# Design review: a minibinder against an inhibitor of growth protein domain

The target was the primate inhibitor of growth protein N-terminal histone-binding domain-containing protein.

Target sequence: MLYLEDYLEMTEQLPMDLRDRFTEMREMDLQVQNAMDQLEQRVSEFFMNAKKNKPEWREEQMASIKKDYYKALEDADEKVQLANQIYDLQHL

Starting binder sequence: MKIEKALKELRKLNIRLDALREKEGKIYGKIDKALGKLIKLEKEDKDDEEVEEVKKEIKELLLELLELKKKTNKFMKLAFEKFEKNYKKLN

Structure prediction before any mutation:
């Protein structure tokens, strides 16, 4: 990741390098999508089971779900930043 | 009952997220097709006007993709906010 800018500069050797970059971005999008689908299921299970469990369990699940939401959002923001970098390079 | 409403609300947001991601997938497909055109044009040594037209198409598609990604991120944040709000009501 530290060398993302160097990597994008290589895209001036279009179009094969750009195809690779878009493929990588789509794979990352699918990973985020899978994470969010799993979170939806975990949230549904949380609400359906909350009354059956101790308050300590609810707090543990909330903390875990919150952590995973923030991770998914961070990954999604990284992809927006990657898309911006590709767009800026193409403007040149 | 409140739980059922909360789950329905979250499901509606996730359906919107899936629709946006489907649109993103279609744009990725269009970008790949345009890149294939560009590869062919460069192999055939086509004139610069055709090459620049395809490059412009790719940039426009990338801009559209960027807007969809921003919209998707907004709905992901909204889904978390709804979850957090409903969690507070439970406690």
């Amino acid at each position: 990741m530290l060398y993302l800018e160097d990597y994008l500069e290589m895209t001036e050797q279009l179009p094969m390098d750009l195809r690779d970059r878009f493929t990588e971005m789509r794979e990352m999008d699918l990973q985020v999508q899978n994470a969010m689908d799993q979170l939806e299921q975990r949230v549904s299970e949380f609400f359906m089971n909350a009354k059956k469990n101790k308050p300590e369990w609810r707090e543990e699940q909330m903390a875990s779900i919150k952590k995973d939401y923030y991770k998914a959002l961070e990954d999604a923001d990284e992809k927006v930043q990657l898309a911006n970098q590709i767009y800026d390079l193409q403007h040149l | 009952m409140k739980i059922e409403k909360a789950l329905k609300e979250l499901r509606k947001l996730n359906i919107r997220l899936d629709a946006l991601r489907e649109k993103e997938g279609k744009i990725y497909g269009k970008i790949d097709k345009a890149l294939g055109k560009l590869i062919k044009l460069e192999k055939e040594d086509k004139d610069d006007e055709e090459v620049e037209e395809v490059k412009k198409e790719i940039k426009e598609l990338l801009l559209e993709l960027l807007e969809l990604k921003k919209k998707t991120n907004k709905f992901m944040k909204l889904a978390f906010e709804k979850f957090e709000k409903n969690y507070k009501k439970l406690n």

All structures and effects described here were computed by a predictive model rather than measured, and real binding may differ.

## The binder's termini and the middle of its helices

The first mutant changed binder N to T at position 86 and Y to V at position 87. The asparagine had rested against target F47, and the tyrosine against target F46 and M62. With both mutations applied, predicted binding was maintained, and the starting design remained the incumbent. The threonine kept its contact, while the valine met target F47 and M62, suggesting that a small hydrophobic residue could serve this patch.

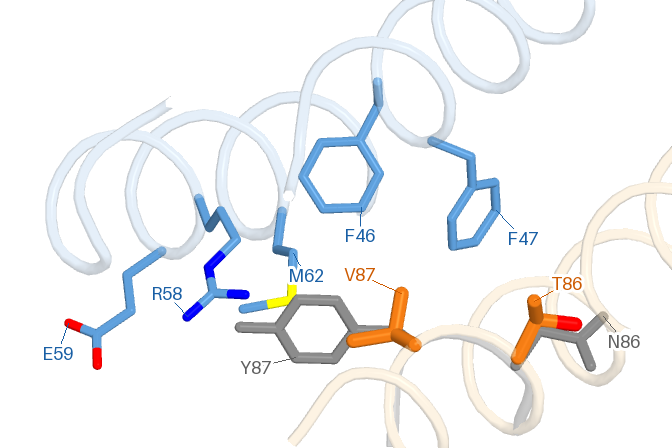
Y to V at position 87 and N to T at position 86, with old side chains gray, new ones orange, and target residues including F46, F47 and M62 blue. Dashes in these pictures mark polar contacts in a single prediction; the text counts only contacts that most of the models share.

Next came G to Q at position 36 and A to K at position 79, where the binder had only grazed target R19 and Y69, respectively. The pair left the modelled complex about as stable as before and was set aside. The glutamine reached target R19, and the lysine lay against target M36 and Y69. The cost of ordering two flexible side chains may have offset the added contact.

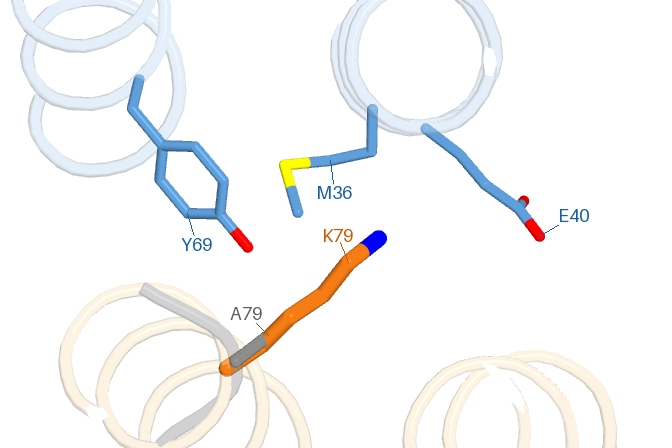
A to K at position 79, with target M36, E40 and Y69.

I to Y at position 3 was combined with Y to N at position 87. The isoleucine had touched target F47, and the tyrosine target F46 and M62. The result was predicted to be a looser binder than the incumbent. Both new residues kept those partners, but binder L90 lost target F46. A polar amide may have suited this hydrophobic patch poorly, although the added bulk at position 3 could also have been responsible.

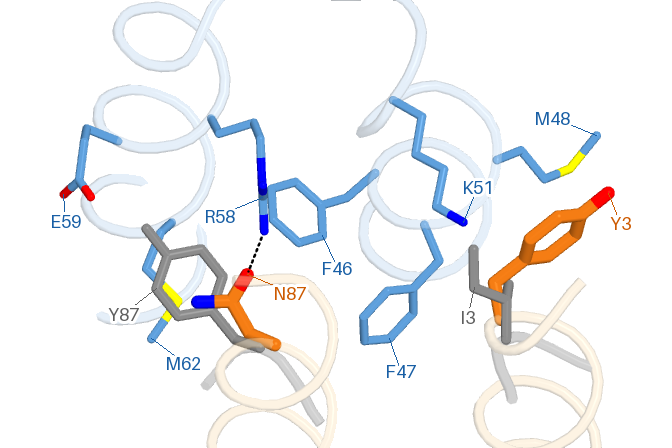
Y to N at position 87 and I to Y at position 3, with target F46, F47 and M62.

Another mutant carried L to F at position 62 and Y to W at position 87. The leucine had sat among target F22, I86 and Y87, far from the binder tyrosine on target F46 and M62. This binder was expected to engage the target less tightly than the incumbent. The phenylalanine added target A83 and the tryptophan added target E59, so lost contacts did not explain the decline. Either larger ring might have fitted awkwardly.

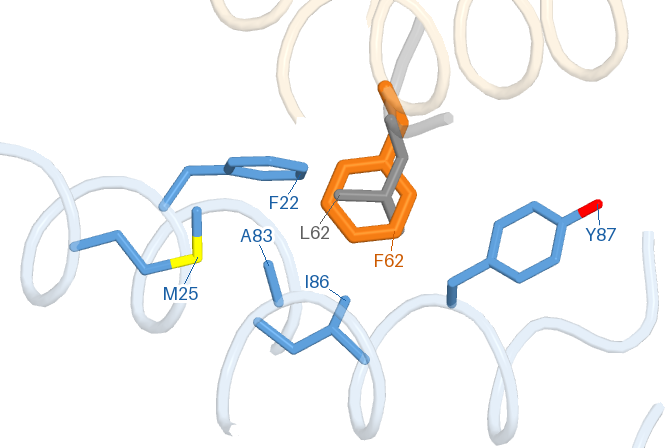
L to F at position 62, with target F22, A83, I86 and Y87.

## Target E40, F22 and M25

On the first helix, N to R at position 14 accompanied G to L at position 25. The asparagine had lain against target E40 and hydrogen bonded to it, while the glycine scarcely reached target R26. Following these mutations, the binder was predicted to bind about as strongly as before. The arginine formed a salt bridge with target E40, perhaps just exchanging one polar interaction for another of similar worth. The leucine remained at the margin.

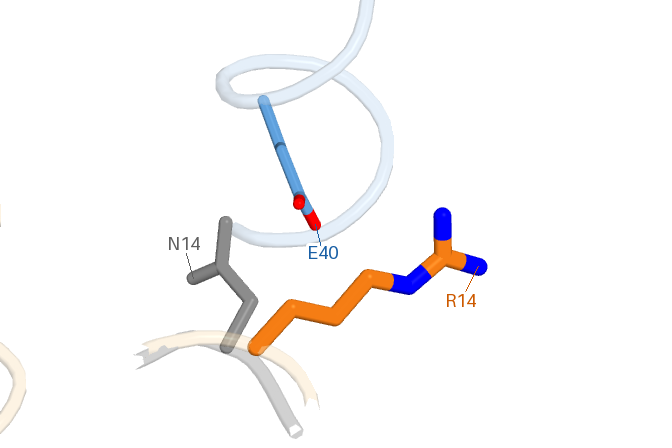
N to R at position 14, with target E40.

N to F at position 14 was tried with I to V at position 31, replacing the hydrogen bond partner of target E40 and a neighbor of target F22. The predicted effect on affinity was beneficial, and this mutant became the incumbent. Binder F14 spanned target M36 and E40, the valine stayed on target F22, and binder R11 gained a salt bridge with target E40. The ring plausibly covered nonpolar surface while the arginine satisfied the charge, though neither mutation was tested alone.

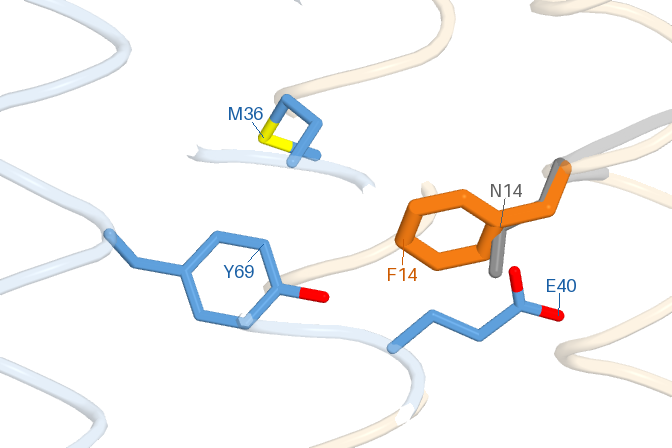
N to F at position 14, with target M36, E40 and Y69.

The new incumbent received L to N at position 65 and N to G at position 91. The leucine had contacted target F22, and the terminal asparagine had hydrogen bonded to target R58. With these applied, modelled binding held roughly steady, and neither was retained. Binder N65 still met target F22, whereas the glycine had no lasting contact. The terminal hydrogen bond was probably worth little, as is common at mobile chain ends.

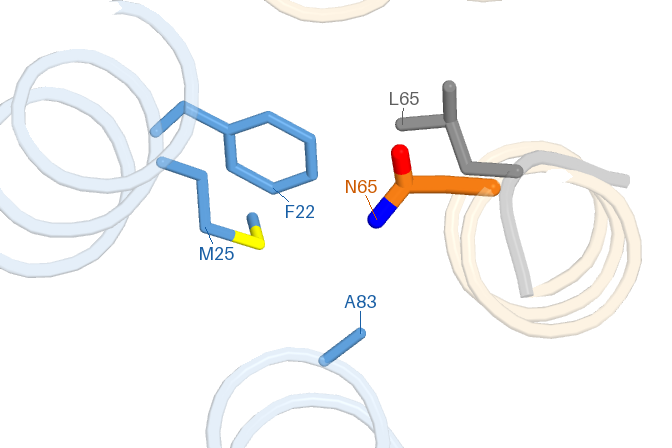
L to N at position 65, with target F22, M25 and A83.

K to F at position 69 came with F to L at position 80. The lysine had touched target M25 and formed a salt bridge with target D29, but also lay against the like charge of target K79. The phenylalanine had covered target K66, Y69 and Y70. The pair stabilized the predicted complex, and both mutations joined the incumbent.

Binder F69 nestled among target M25, D29, K79 and A83, while binder L80 kept target Y69 and Y70. Relieving repulsion and filling a partly nonpolar site may have outweighed the lost salt bridge, but the leucine's share could not be separated.

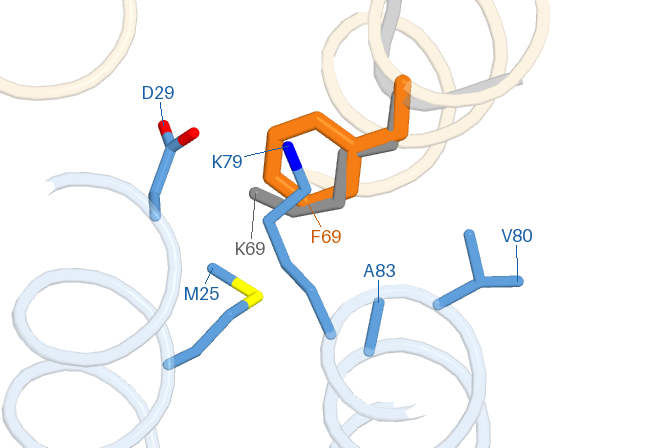
K to F at position 69, with target M25, D29, K79 and A83.

## The hydrophobic patches around target F47 and A83

K to F at position 59 was paired with L to M at position 90. The lysine had leaned on target Y87, and the leucine on target F46, F47, A50, K51 and R58. The resulting binder was computed to be about as tight as the incumbent, which stayed in place. The phenylalanine spread over target L18, I86, Y87 and Q90, for no evident return. The methionine kept all its partners but target K51, consistent with a conservative hydrophobic exchange.

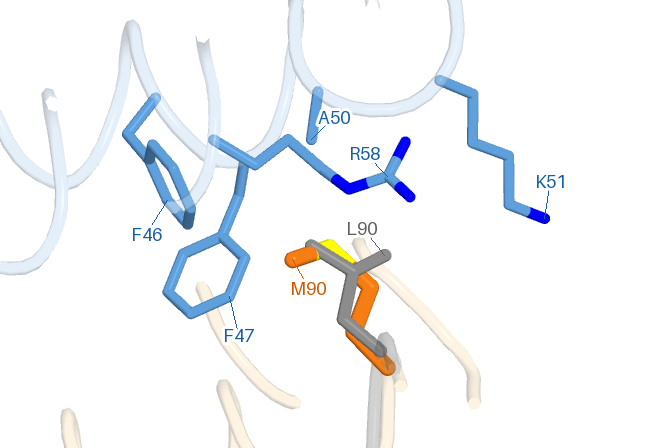
L to M at position 90, with target F46, F47, A50, K51 and R58.

I to V at position 3 and L to I at position 66 altered residues touching target F47 and A83, respectively. The binder bearing them was predicted to engage the target about as tightly as the incumbent. Both contacts survived, suggesting that these sites tolerated modest changes in aliphatic shape.

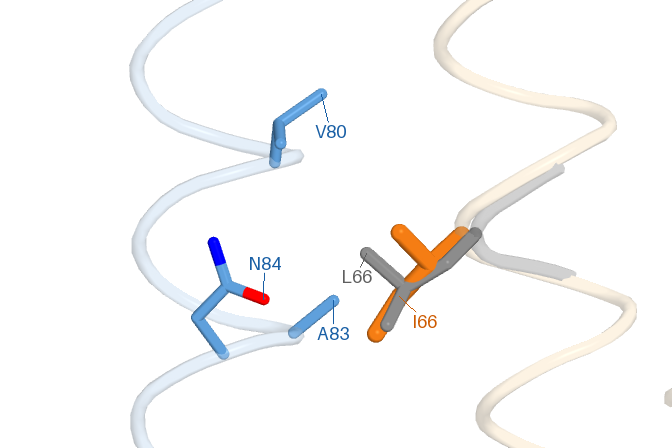
L to I at position 66, with target V80, A83 and N84.

The next mutant had E to G at position 42 and F to I at position 83. The glutamate had touched target P15, and the ring had sat among target V43, F46, F47, M62 and I65. Afterward, expected binding was about as strong as before. The glycine made no stable contact, and the isoleucine met target V43, M62 and Y69. New contacts elsewhere, including a backbone hydrogen bond between binder M76 and target Y69, may have compensated for the missing ring.

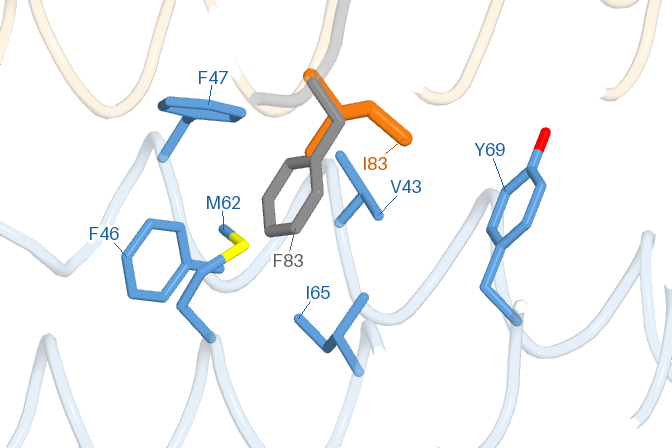
F to I at position 83, with target V43, F46, F47, M62, I65 and Y69.

R to A at position 11 went with L to M at position 62. The arginine had formed a salt bridge with target E40, and the leucine had contacted target F22, M25, A83, I86 and Y87. No appreciable effect on affinity was expected. The alanine hardly reached target E40, while the methionine retained target F22, A83 and I86. The salt bridge therefore looked dispensable, making it a less likely source of the gain seen when it first appeared.

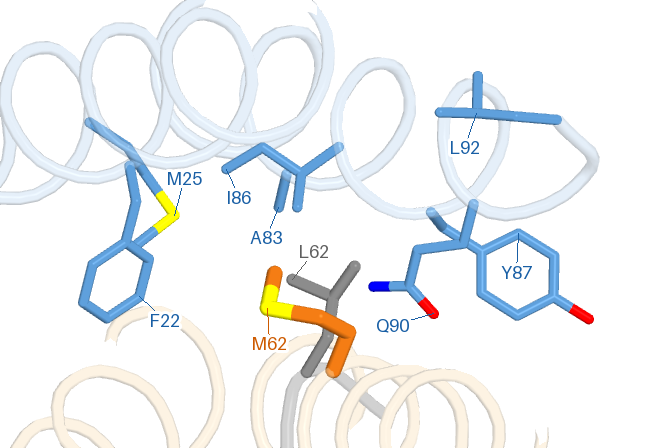
L to M at position 62, with target F22, M25, A83, I86 and Y87.

L to V at position 63 and L to T at position 65 shortened a residue on target Y87 and another that now only skirted target F22 and M25. With both applied, computed binding was maintained. The valine largely withdrew from target Y87, and the threonine settled against target M25. Both positions appeared peripheral enough to accept smaller side chains.

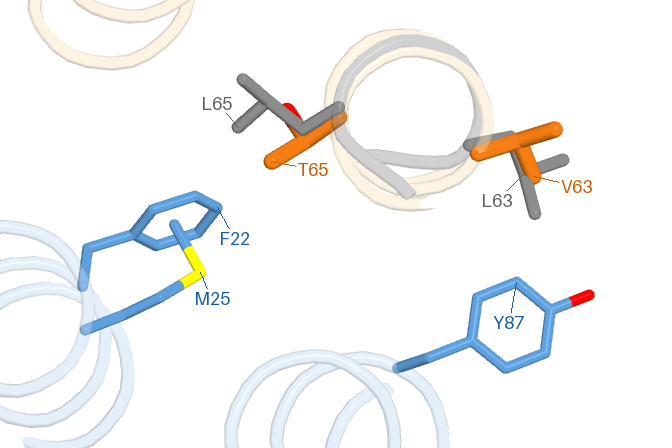
L to T at position 65 and L to V at position 63, with target F22, M25 and Y87.

E to Y at position 24 was combined with L to W at position 62. The glutamate had lain near the like charge of target D29, and the leucine among target F22, M25, A83, I86 and Y87. The modelled stability of the complex was essentially unchanged. The tyrosine hydrogen bonded to target D29 and Q33, and the tryptophan to the backbone of target A83. These bonds may only have repaid the cost of displacing water, or been offset as binder L10 left target E40 and V43.

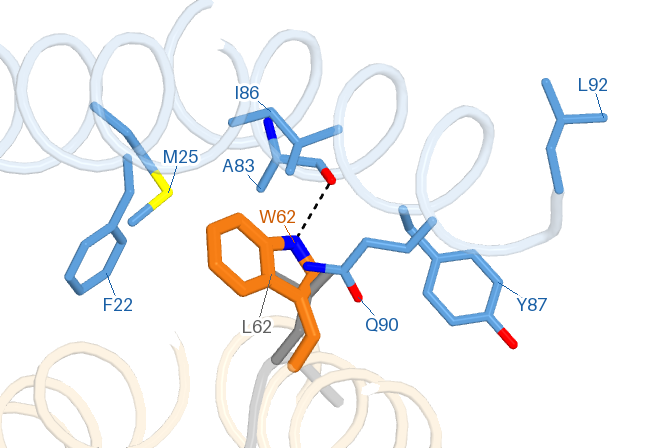
L to W at position 62, with target F22, M25, A83, I86 and Y87.

## The center of the interface and its edges

M to F at position 76 was tried with A to V at position 79. The methionine had fitted among target V32, M36, A72, L73 and A76, and the alanine against target Y69. This mutant was predicted to be a looser binder than the incumbent. The ring gained target L39 and Y69 but lost target V32 and A76, and the valine had no persistent contact. A rigid ring may have been unable to follow the methionine into its pocket, though the valine could also have contributed.

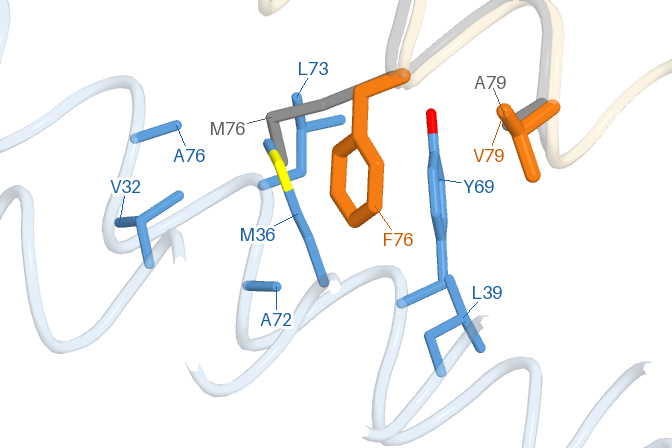
M to F at position 76 and A to V at position 79, with target V32, M36, Y69, L73 and A76.

L to I at position 65 accompanied L to Q at position 90. The former leucine had brushed target F22 and M25, while the latter had lodged among target F46, F47, A50, K51 and R58. In the model, this binder engaged the target less tightly than the incumbent. The isoleucine met target M25, and the glutamine kept only target F47. Lost hydrophobic packing at position 90 seemed the likelier cause, since methionine had been tolerated there and position 65 had accepted other residues.

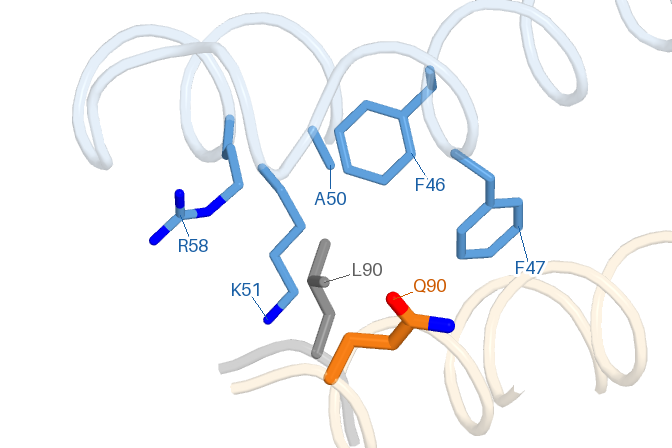
L to Q at position 90, with target F46, F47, A50, K51 and R58.

E to N at position 24 and L to S at position 80 replaced the acid near target D29 and the leucine on target Y69 and Y70. Following these mutations, predicted binding was about as strong as before. The asparagine scarcely met target D29, and the serine kept only target Y69. Either position 80 needed little bulk, or reduced charge repulsion balanced the lost packing.

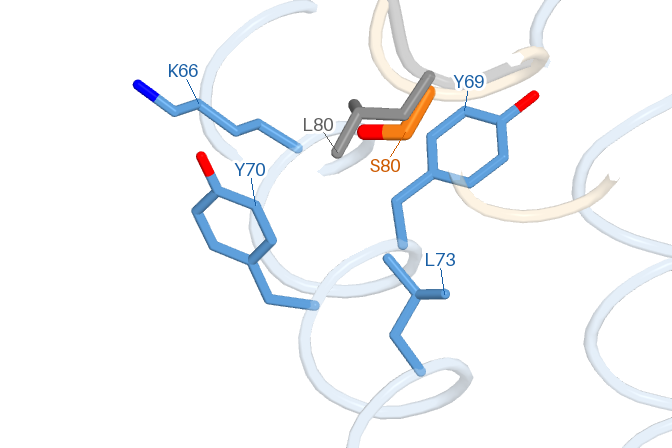
L to S at position 80, with target K66, Y69, Y70 and L73.

V to L at position 31 was paired with I to V at position 58. Both old residues had touched target F22, and the isoleucine also target L18 and Q90. The expected effect on affinity was negligible. Both replacements stayed on target F22, although binder V58 no longer reached target L18. The target's ring seemed to accept aliphatic neighbors of several shapes.

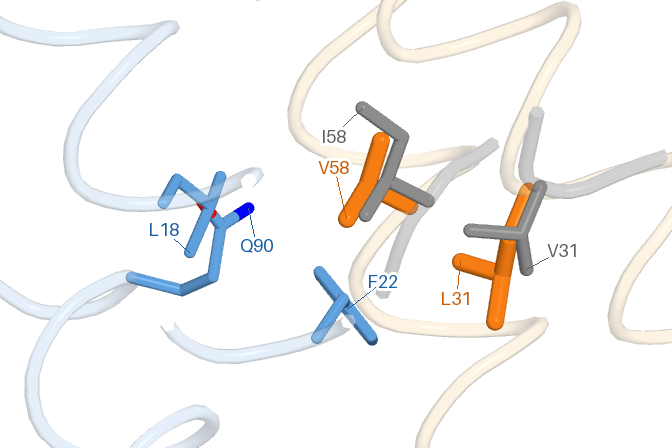
I to V at position 58 and V to L at position 31, with target L18, F22 and Q90.

I to V at position 58 was also tried with N to K at position 73. The isoleucine had contacted target L18, F22 and Q90, while the asparagine hovered near target L73, A76, D77 and V80. With this pair applied, predicted binding was maintained, and the incumbent stood. The valine again lost target L18. The lysine formed a salt bridge with target D77, possibly offset by the loss of one between binder D32 and target R26.

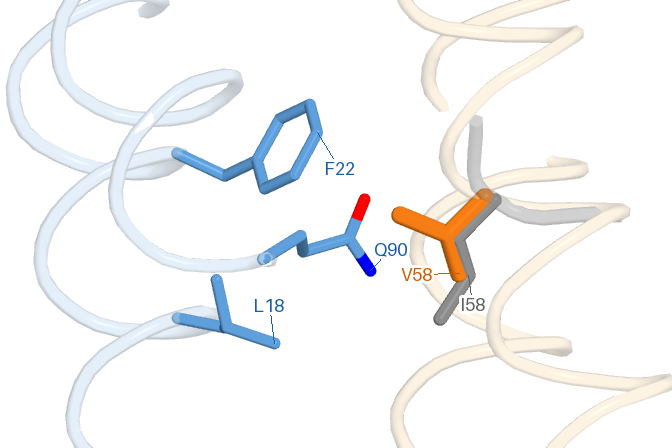
I to V at position 58, with target L18, F22 and Q90.

## The interface as a whole

The best design carried N to F at position 14, I to V at position 31, K to F at position 69 and F to L at position 80. It was predicted to bind better than the start, and its interface was modelled with confidence.

Final binder sequence: MKIEKALKELRKLFIRLDALREKEGKIYGKVDKALGKLIKLEKEDKDDEEVEEVKKEIKELLLELLELFKKTNKFMKLALEKFEKNYKKLN

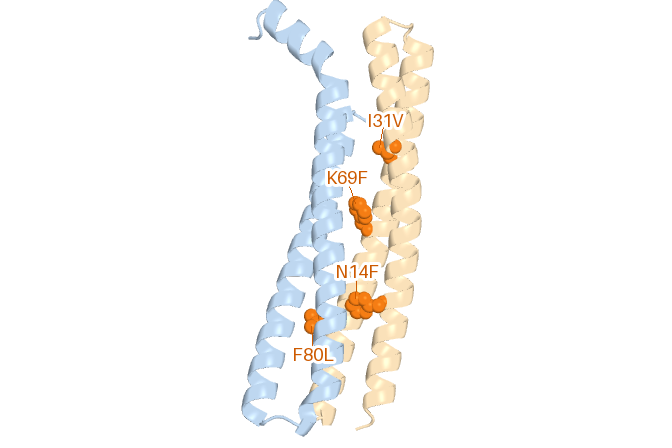
The whole final complex, with the target pale blue, the binder pale orange and the side chains that differ from the start as orange spheres.

The predictions favored hydrophobic coverage along both binder helices. Each improvement put phenylalanine in place of a polar residue, beside a target methionine and an acid: position 14 against target M36 and E40, and position 69 against target M25 and D29. Each also included a smaller aliphatic residue, at position 31 or 80, so credit belonged to the pairs.

Elsewhere, the models favored keeping flexible methionine at position 76 in the central pocket, and leucine or methionine at position 90 beside target F46 and F47. Positions 62 and 83 made broad hydrophobic contacts with some latitude, the former accepting leucine, methionine or tryptophan and the latter phenylalanine or isoleucine. Position 87 accepted tyrosine or valine.

The predictions argued against asparagine or tryptophan at position 87, phenylalanine at position 76 and glutamine at position 90. Their respective companions remained under suspicion too: tyrosine at position 3, phenylalanine at 62, valine at 79 and isoleucine at 65. Mutants whose new side chains formed salt bridges or hydrogen bonds brought no net predicted gain, and extra contact alone was unreliable. The models most favored nonpolar side chains sized to the target surface they covered.